# Nanobody mutations at the interface with a BolA-like protein

The target was a BolA-like protein from Eumetazoa.

Target sequence: MATEEKPIETAILKVLKEKLQPKHLEVINESYMHNVPKGAETHFKVYIVADEFESMTLIKRHRLVNGILKEALDWKFPHALSIDAKSTSQWDPNYATEKSPNCKGGFGK

Starting nanobody, numbered sequentially along its chain: QLQLVESGGGLVQAGGSMRLSCAASRNIADELVGWHRQAPGKQRELVAKIYGTMPDYADSVKGRFTISRDNTKNTVYLQMNSLKVEDTAVYYCAAYNYYTGAEYWGQGTQVTVSS

A model of the two together, with the target as the first chain:
């Protein structure tokens, strides 16, 4: 995980940790998969596991995560945001590790 | 430095159309560019934004406003159709660079929609 300046990625991590206290959180910049300048912060995937999701439908989980991020990022909200939101009971740490193959394997390059 | 200058505002009757221009002092093809507006006594709000060829709009203006860019002129446009009195505001152009985190704002242009 890079610790250098990444203002949008850092803001997403901070606000989701503060608002949802997730058991697991991954914020993945997928901008390189699109025709955008190198280092752009336009496309993200968020994988988040939280106890609060146990009582929510998938649609409600997505609305909650989107709402938190739109409030925090305002007009600089990413162009595309993919959300994988699981409750703690739905989460298997081994599956999360295996579900996200290495970049070369996952992208067929 | 980046300078942004808005133009094209003025007085227009409800139902009318107007096009705003945001001229940049240098190439902004790689910047996120947004049109924002601030009505008297209200907070500034995003109206439309564009990155590359991908626009996004506030719900209140969808179907009526179109953002576009002409990179050969370093200019971003806001075409406003079917204007309503509630569209009256100062309109600001802003640019944000995802790599540097730099954010720049223009001085604004007044749009007044009369009934």
């Amino acid at each position: 995980m890079a610790t250098e300046e990444k203002p949008i990625e850092t803001a997403i991590l901070k606000v989701l940790k503060e608002k949802l206290q997730p058991k697991h959180l991954e914020v993945i910049n997928e901008s390189y998969m699109h025709n955008v300048p190198k280092g752009a912060e336009t496309h993200f995937k968020v994988y988040i596991v939280a106890d609060e999701f146990e009582s929510m439908t998938l649609i409600k989980r997505h609305r909650l995560v989107n709402g938190i991020l739109k409030e925090a990022l305002d007009w600089k909200f990413p162009h595309a945001l993919s959300i994988d939101a699981k409750s703690t009971s739905q989460w298997d740490p081994n599956y999360a590790t295996e579900k996200s193959p290495n970049c070369k394997g996952g992208f067929g390059k | 430095q980046l300078q942004l200058v808005e133009s094209g505002g003025g007085l227009v009757q409800a139902g009318g159309s107007m096009r705003l221009s945001c001229a940049a002092s240098r190439n902004i093809a790689d910047e996120l560019v947004g049109w924002h507006r601030q009505a008297p006594g209200k907070q500034r709000e995003l109206v439309a934004k564009i990155y590359g060829t991908m626009p996004d709009y506030a719900d209140s203006v969808k179907g009526r406003f179109t953002i576009s860019r002409d990179n050969t002129k370093n200019t971003v446009y806001l075409q406003m159709n079917s204007l309503k009195v509630e569209d009256t505001a100062v309109y600001y152009c802003a640019a944000y660079n995802y790599y540097t985190g730099a954010e720049y704002w223009g001085q604004g242009t007044q749009v007044t929609v009369s009934s």

Effects were judged by comparing predicted interfaces, so structures and outcomes alike were computed, not measured.

## CDR3 and the contacts around target Trp75

The first candidate changed binder tyrosine 98 to lysine in CDR3, and its predicted effect on binding was neutral. The tyrosine had rested against target Ile8, Glu41 and Thr42. In a shifted pose, the lysine met target Pro7 and hydrogen-bonded to the backbone of Lys38, while binder Asp56 gained a hydrogen bond to target His79. These gains may have offset the loss of the ring. The starting sequence remained the working design.

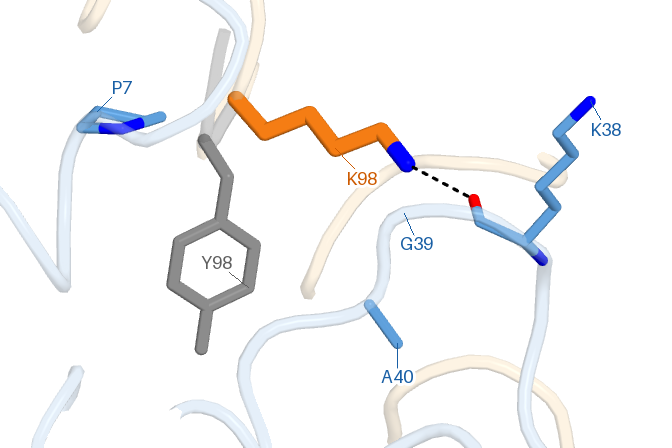
Tyrosine 98 to lysine near target Pro7, Lys38, Gly39 and Ala40, with the old side chain in gray, the new one in orange and target residues in blue. Each close-up shows one of several predicted models, with close polar atoms joined by dashes; some don't hold up in repeat predictions, and the text doesn't count them.

By the model's reckoning, changing lysine 49 to threonine in CDR2 and tyrosine 96 to lysine in CDR3 gave a weaker binder. Binder Lys49 had hydrogen-bonded to the backbone of target Trp75 and Phe77, and binder Tyr96 had lain against target Trp75 and Lys76. The candidate could not be placed reliably. Threonine may have been too short for those bonds, or the new lysine repelled by target Lys76.

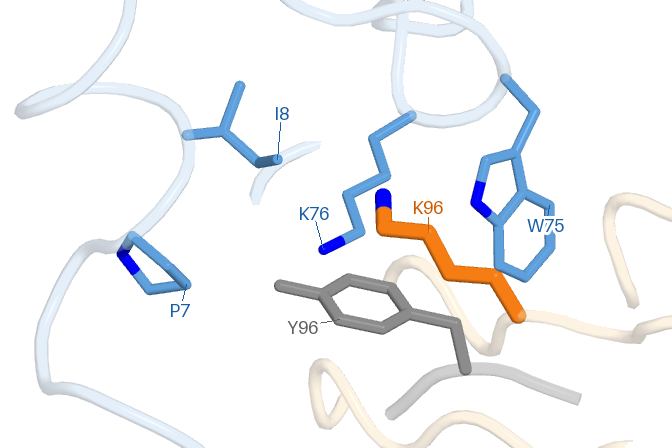
Tyrosine 96 to lysine, with target Pro7, Ile8, Trp75 and Lys76.

Swapping tyrosine 99 to phenylalanine and glutamate 103 to arginine, both in CDR3, also weakened predicted binding. Binder Tyr99 had contacted the target loop from Pro37 to Ala40, while binder Glu103 had hydrogen-bonded to target Trp75 and formed a salt bridge with Lys76. No dependable arrangement emerged for the candidate. Charge reversal beside that lysine was a plausible cause, although neither mutation was tested alone.

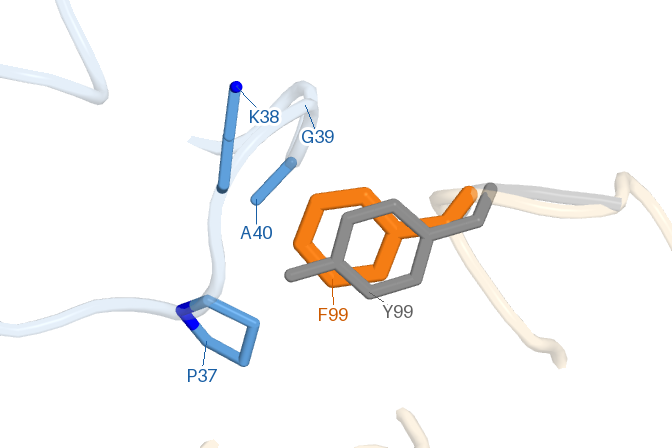
Tyrosine 99 to phenylalanine, overlaid on the earlier pose beside target Pro37 through Ala40.

## CDR1, CDR2 and the target loop from Val36 to Thr42

With methionine 54 changed to leucine in CDR2, the candidate was expected to match the working design as a binder. Methionine had leaned on target His79, whereas the shorter, branched leucine only grazed target Val36 and Thr42. That methionine contact appeared dispensable at this stage, and the mutation was not kept.

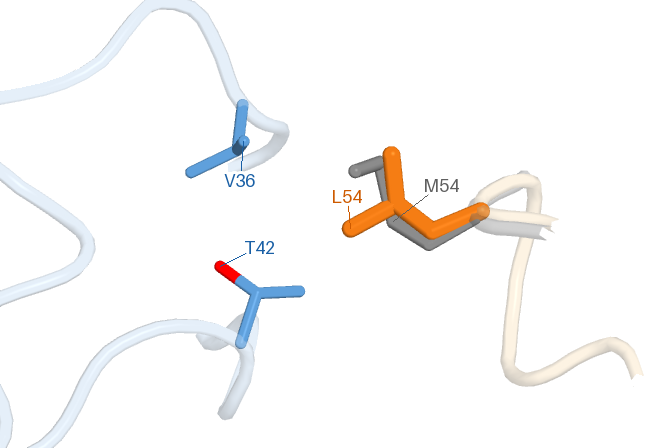
Methionine 54 to leucine, with target Val36 and Thr42.

Mutating aspartate 30 to phenylalanine in CDR1 had essentially no computed effect on binding. The aspartate had only brushed target Pro37, and the phenylalanine found no consistent partner. With no target surface to cover, a larger hydrophobic group presumably had little to offer.

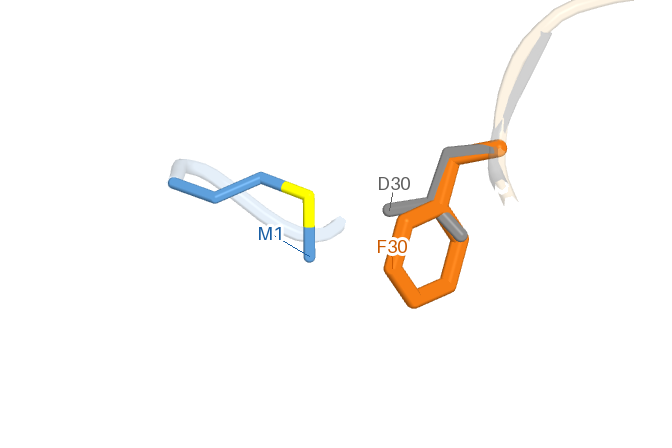
Aspartate 30 to phenylalanine, with target Met1.

The model rated the candidate changing valine 33 to phenylalanine, also in CDR1, about as good a binder as the working design. Both side chains made only glancing contact with target Trp75, so the extra bulk added no real packing. The starting sequence was again retained.

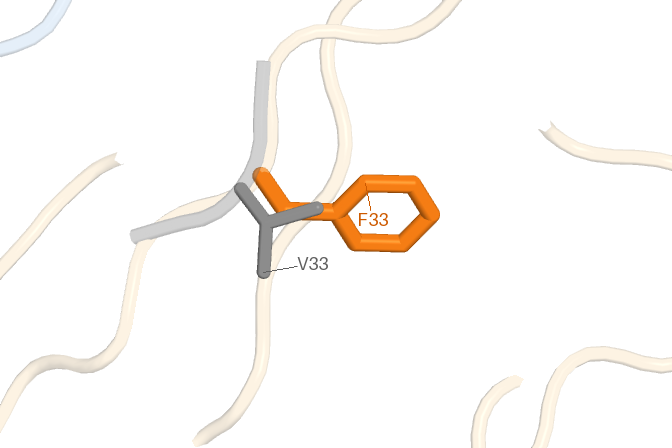
Valine 33 to phenylalanine, with no target residue near enough to draw.

Once tyrosine 99 was changed to glycine in CDR3, the nanobody became a stronger predicted binder. The tyrosine had lain along target Pro37, Gly39 and Ala40 and hydrogen-bonded to the backbone of Lys38, while glycine merely skimmed target Thr3 and Glu4. However, binder Met54 gained contact with target Thr42, and binder Asp56 a hydrogen bond to target His79. Removing the ring, or loosening the backbone, may have let CDR2 settle more closely. This candidate became the working design.

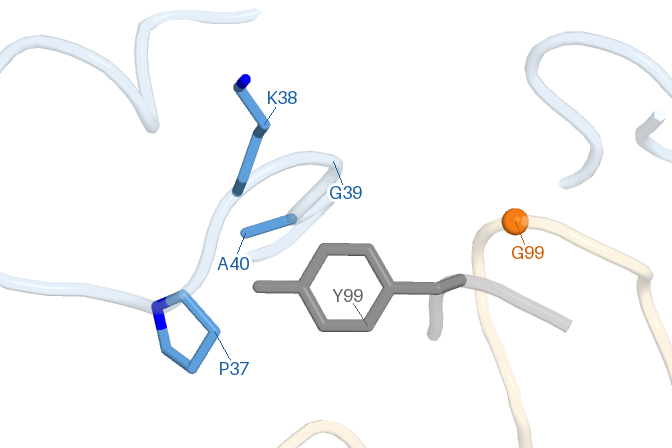
Tyrosine 99 to glycine, with target Pro37, Lys38, Gly39 and Ala40.

When glycine 52 was changed to aspartate in CDR2, the working design remained the better predicted binder. Neither residue held a lasting contact with the target. Binder Tyr98 gained hydrogen bonds to the backbone of target Lys76 and Phe77, but binder Lys49 lost its packing against target Trp75, and binder Tyr51 its packing against target Pro37 and Ala40. The cost seemed indirect, perhaps a distortion of CDR2 when glycine gave way to a charged side chain.

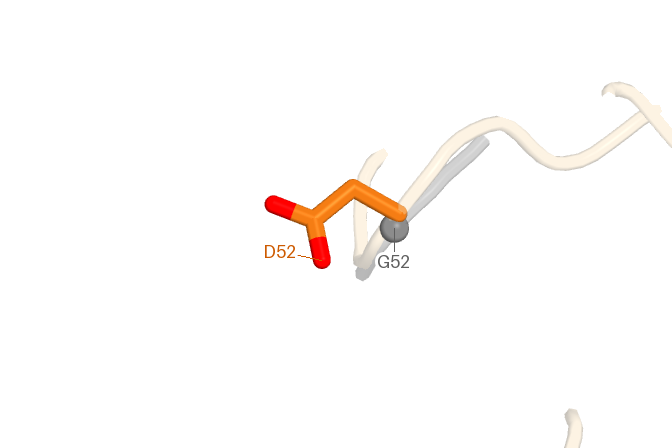
Glycine 52 to aspartate, with no target residue within drawing range.

## The Trp75–Lys76 patch and neighboring target loops

The predicted effect of mutating glutamate 103 to valine in CDR3 was unfavorable. Short and uncharged, valine could keep neither the hydrogen bond to target Trp75 nor the salt bridge with Lys76, and it scarcely reached either residue. Binder Lys49, Met54 and Asp56 also lost contacts with target Trp75, Thr42 and His79, respectively. This suggested that the glutamate helped seat the wider interface.

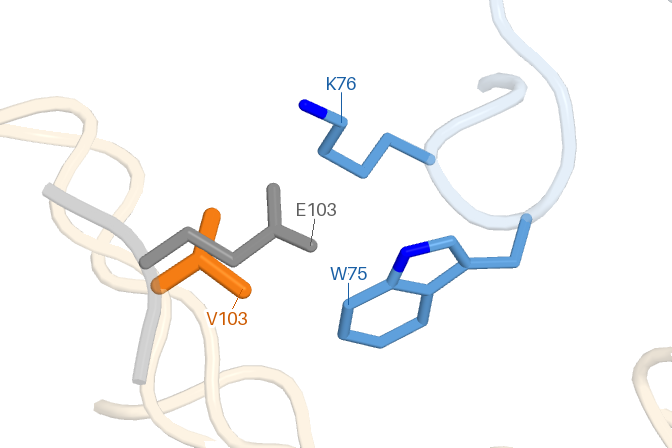
Glutamate 103 to valine, with target Trp75 and Lys76.

Tyrosine 98 to lysine was tried again, now beside binder Gly99, and the model judged it a weaker binder than the working design. Contacts with target Ile8, Glu41 and Thr42 gave way to contacts with Gly39 and Ala40. Binder Tyr96 reached target Pro7, but binder Tyr51 and Met54 lost packing along the target loop from Val36 to Thr42. A previously neutral mutation had become costly in a new background.

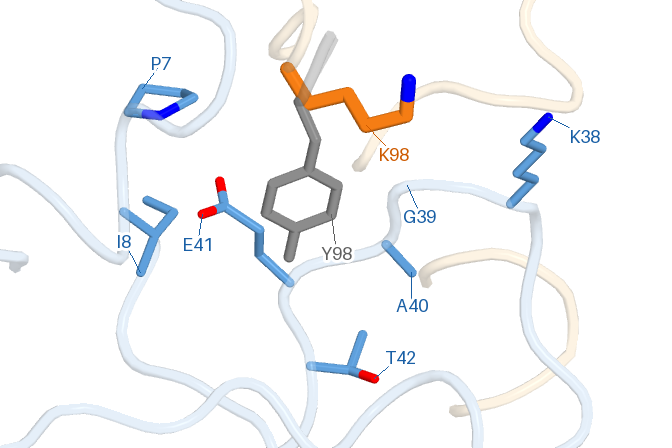
Tyrosine 98 to lysine, with target Pro7, Ile8 and Lys38 through Thr42.

Switching leucine 32 to tryptophan in CDR1 left the nanobody a far weaker predicted binder. Leucine had fitted against target Trp75 and Lys76, and the candidate's position on the target was uncertain. The much larger indole probably could not be accommodated where several binder side chains already surrounded the target's tryptophan.

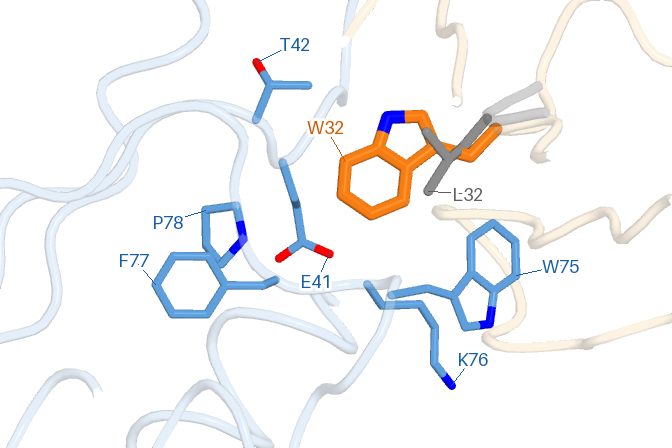
Leucine 32 to tryptophan, with target Glu41, Thr42 and Trp75 through Pro78.

With aspartate 56 changed to tyrosine in CDR2 and glycine 99 to tyrosine in CDR3, the candidate was expected to bind less well than the working design. Binder position 56 lost its hydrogen bond and packing with target His79. The restored Tyr99 touched target Gly39 and bonded to the backbone of Lys38, while binder Lys49 lost packing against target Trp75. The result agreed with the earlier preference for glycine, but either mutation could have contributed.

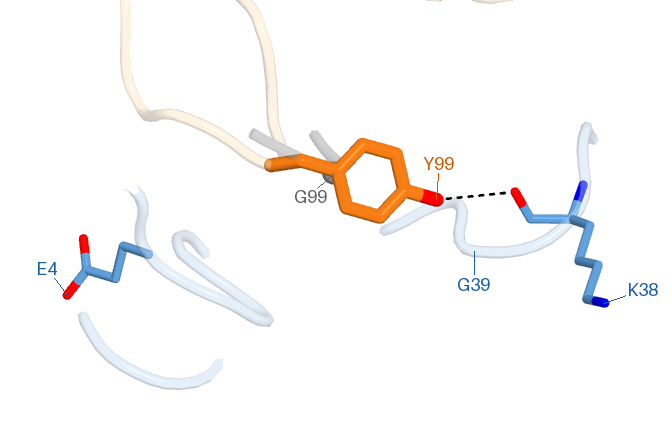
Glycine 99 to tyrosine, with target Glu4, Lys38 and Gly39.

Changing tyrosine 51 to methionine in CDR2 had a favorable computed effect on binding. Methionine kept the tyrosine's contacts with target Pro37, Ala40 and Thr42 but not Val36, and binder Tyr98 lost contact with target Thr42. The contacts alone did not explain the gain, although a flexible, nonpolar chain may have followed this loop better than a rigid ring. Met51 joined Gly99 in the working design.

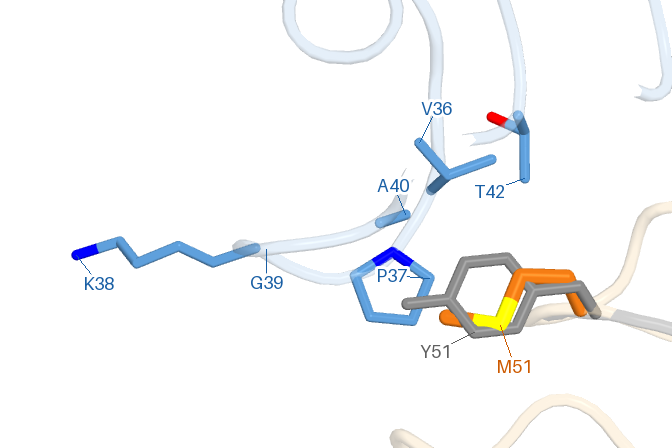
Tyrosine 51 to methionine, with target Val36 through Ala40 and Thr42.

## CDR3 and the target's N-terminal region

In the model's estimate, changing tyrosine 96 to threonine and tyrosine 98 to asparagine gave about as good a binder as the working design. Binder position 96 kept target Lys76 but lost Ile8 and Trp75. Binder position 98 traded packing against target Ile8, Ala40 and Glu41 for faint contacts with Pro7 and Lys38 through Glu41. The contacts did not explain why losing both rings was tolerated, and the pair was not carried forward.

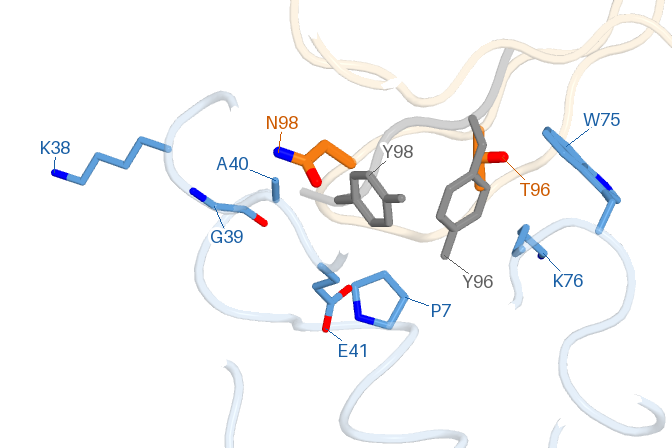
Tyrosine 96 to threonine and tyrosine 98 to asparagine, with target Pro7, Lys38 through Glu41, Trp75 and Lys76.

Swapping tyrosine 98 to histidine and threonine 100 to leucine produced a much weaker predicted binder. Histidine retained target Glu41 but lost Ile8 and Ala40. Leucine settled against target Thr3, whereas threonine had only brushed Glu4, and binder Met54 lost target Val36. The loss of nonpolar contacts may have mattered, but the two mutations were not separated.

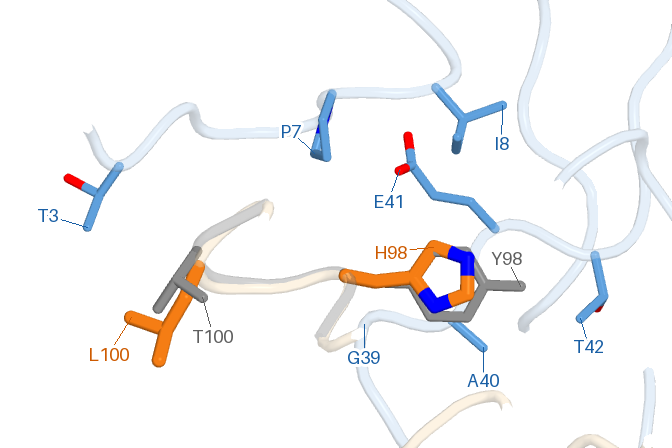
Tyrosine 98 to histidine and threonine 100 to leucine, with target residues including Thr3, Ile8, Ala40 and Glu41.

When glycine 101 was mutated to valine, the working design was by far the better predicted binder. The glycine had lightly touched target Pro7, and no trustworthy placement was found for the candidate. A branched side chain may have crowded its CDR3 neighbors or restricted the loop's shape in this background.

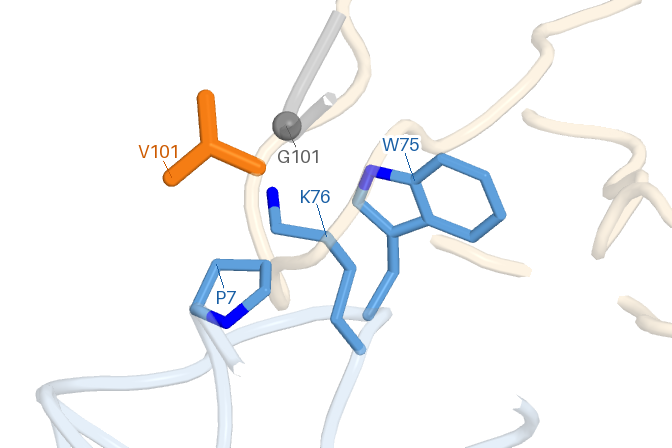
Glycine 101 to valine, overlaid on the earlier pose with target Pro7, Trp75 and Lys76.

The modelled effect of tyrosine 98 to methionine on binding was strongly unfavorable. Like histidine, methionine kept target Glu41 while losing Ile8 and Ala40. Binder Met54 also lost target Thr42, although binder Tyr96 gained target Pro7. Tyrosine may have helped bridge the target's helix and loop, but the tolerated threonine and asparagine pair showed that lost packing was not a full explanation.

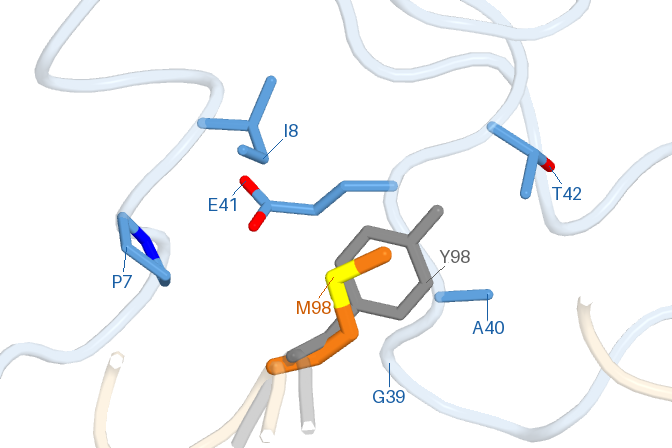
Tyrosine 98 to methionine, with target Pro7, Ile8 and Gly39 through Thr42.

By the model's reckoning, tyrosine 96 to phenylalanine combined with glycine 101 to valine gave a stronger binder than the working design. Phenylalanine kept target Trp75 and Lys76 and exchanged Ile8 for Pro7, while valine rested against target Glu4 and Pro7. Binder Glu103 lost its hydrogen bond to target Trp75 but kept its salt bridge. Since the valine alone had fared so poorly, removing the tyrosine hydroxyl may have let both nonpolar side chains fit around the proline. Phenylalanine was not tested alone, and both mutations were carried forward.

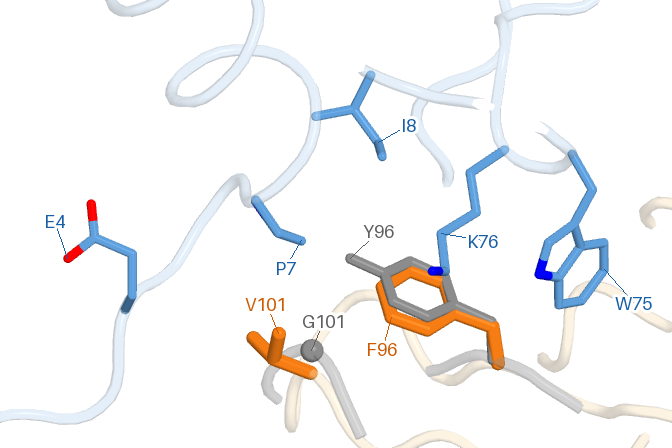
Tyrosine 96 to phenylalanine and glycine 101 to valine, with target Glu4, Pro7, Ile8, Trp75 and Lys76.

## The interface as a whole

The best design combined tyrosine 51 to methionine, tyrosine 96 to phenylalanine, tyrosine 99 to glycine and glycine 101 to valine. It was predicted to bind far better than the starting nanobody, and its interface was modelled with confidence.

Final sequence: QLQLVESGGGLVQAGGSMRLSCAASRNIADELVGWHRQAPGKQRELVAKIMGTMPDYADSVKGRFTISRDNTKNTVYLQMNSLKVEDTAVYYCAAFNYGTVAEYWGQGTQVTVSS

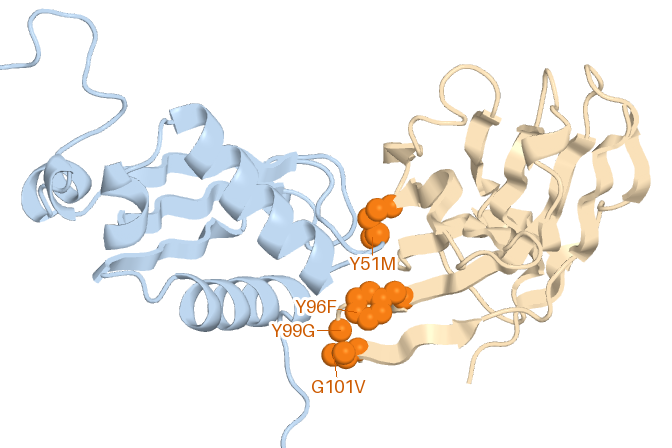
The whole final complex, with the target in pale blue, the binder in pale orange and side chains that differ from the start as orange spheres.

The predictions favored a binder that surrounded target Trp75 and Lys76. Binder Leu32 and Phe96 lay against both, while binder His36, Leu46 and Ala94 lined the tryptophan. The favored polar partners were binder Lys49, long enough to reach the backbone of target Trp75 and Phe77, and an acidic Glu103 opposite target Lys76.

Around that center, the predictions favored flexible, nonpolar Met51 in the binder against target Pro37, Ala40 and Thr42. Binder Met54 and the hydrogen-bonding Asp56 covered target His79, though neither was shown to be essential. In CDR3, they favored glycine at 99, tyrosine at 98 against target Ile8, Ala40 and Glu41, and the binder's Phe96 and Val101 together against target Pro7.

They disfavored tryptophan at binder position 32, aspartate at 52, loss of the acid at 103, and valine at 101 while 96 remained tyrosine. Most replacements of binder Tyr98 fared poorly, and added bulk at 30 or 33 brought no predicted gain.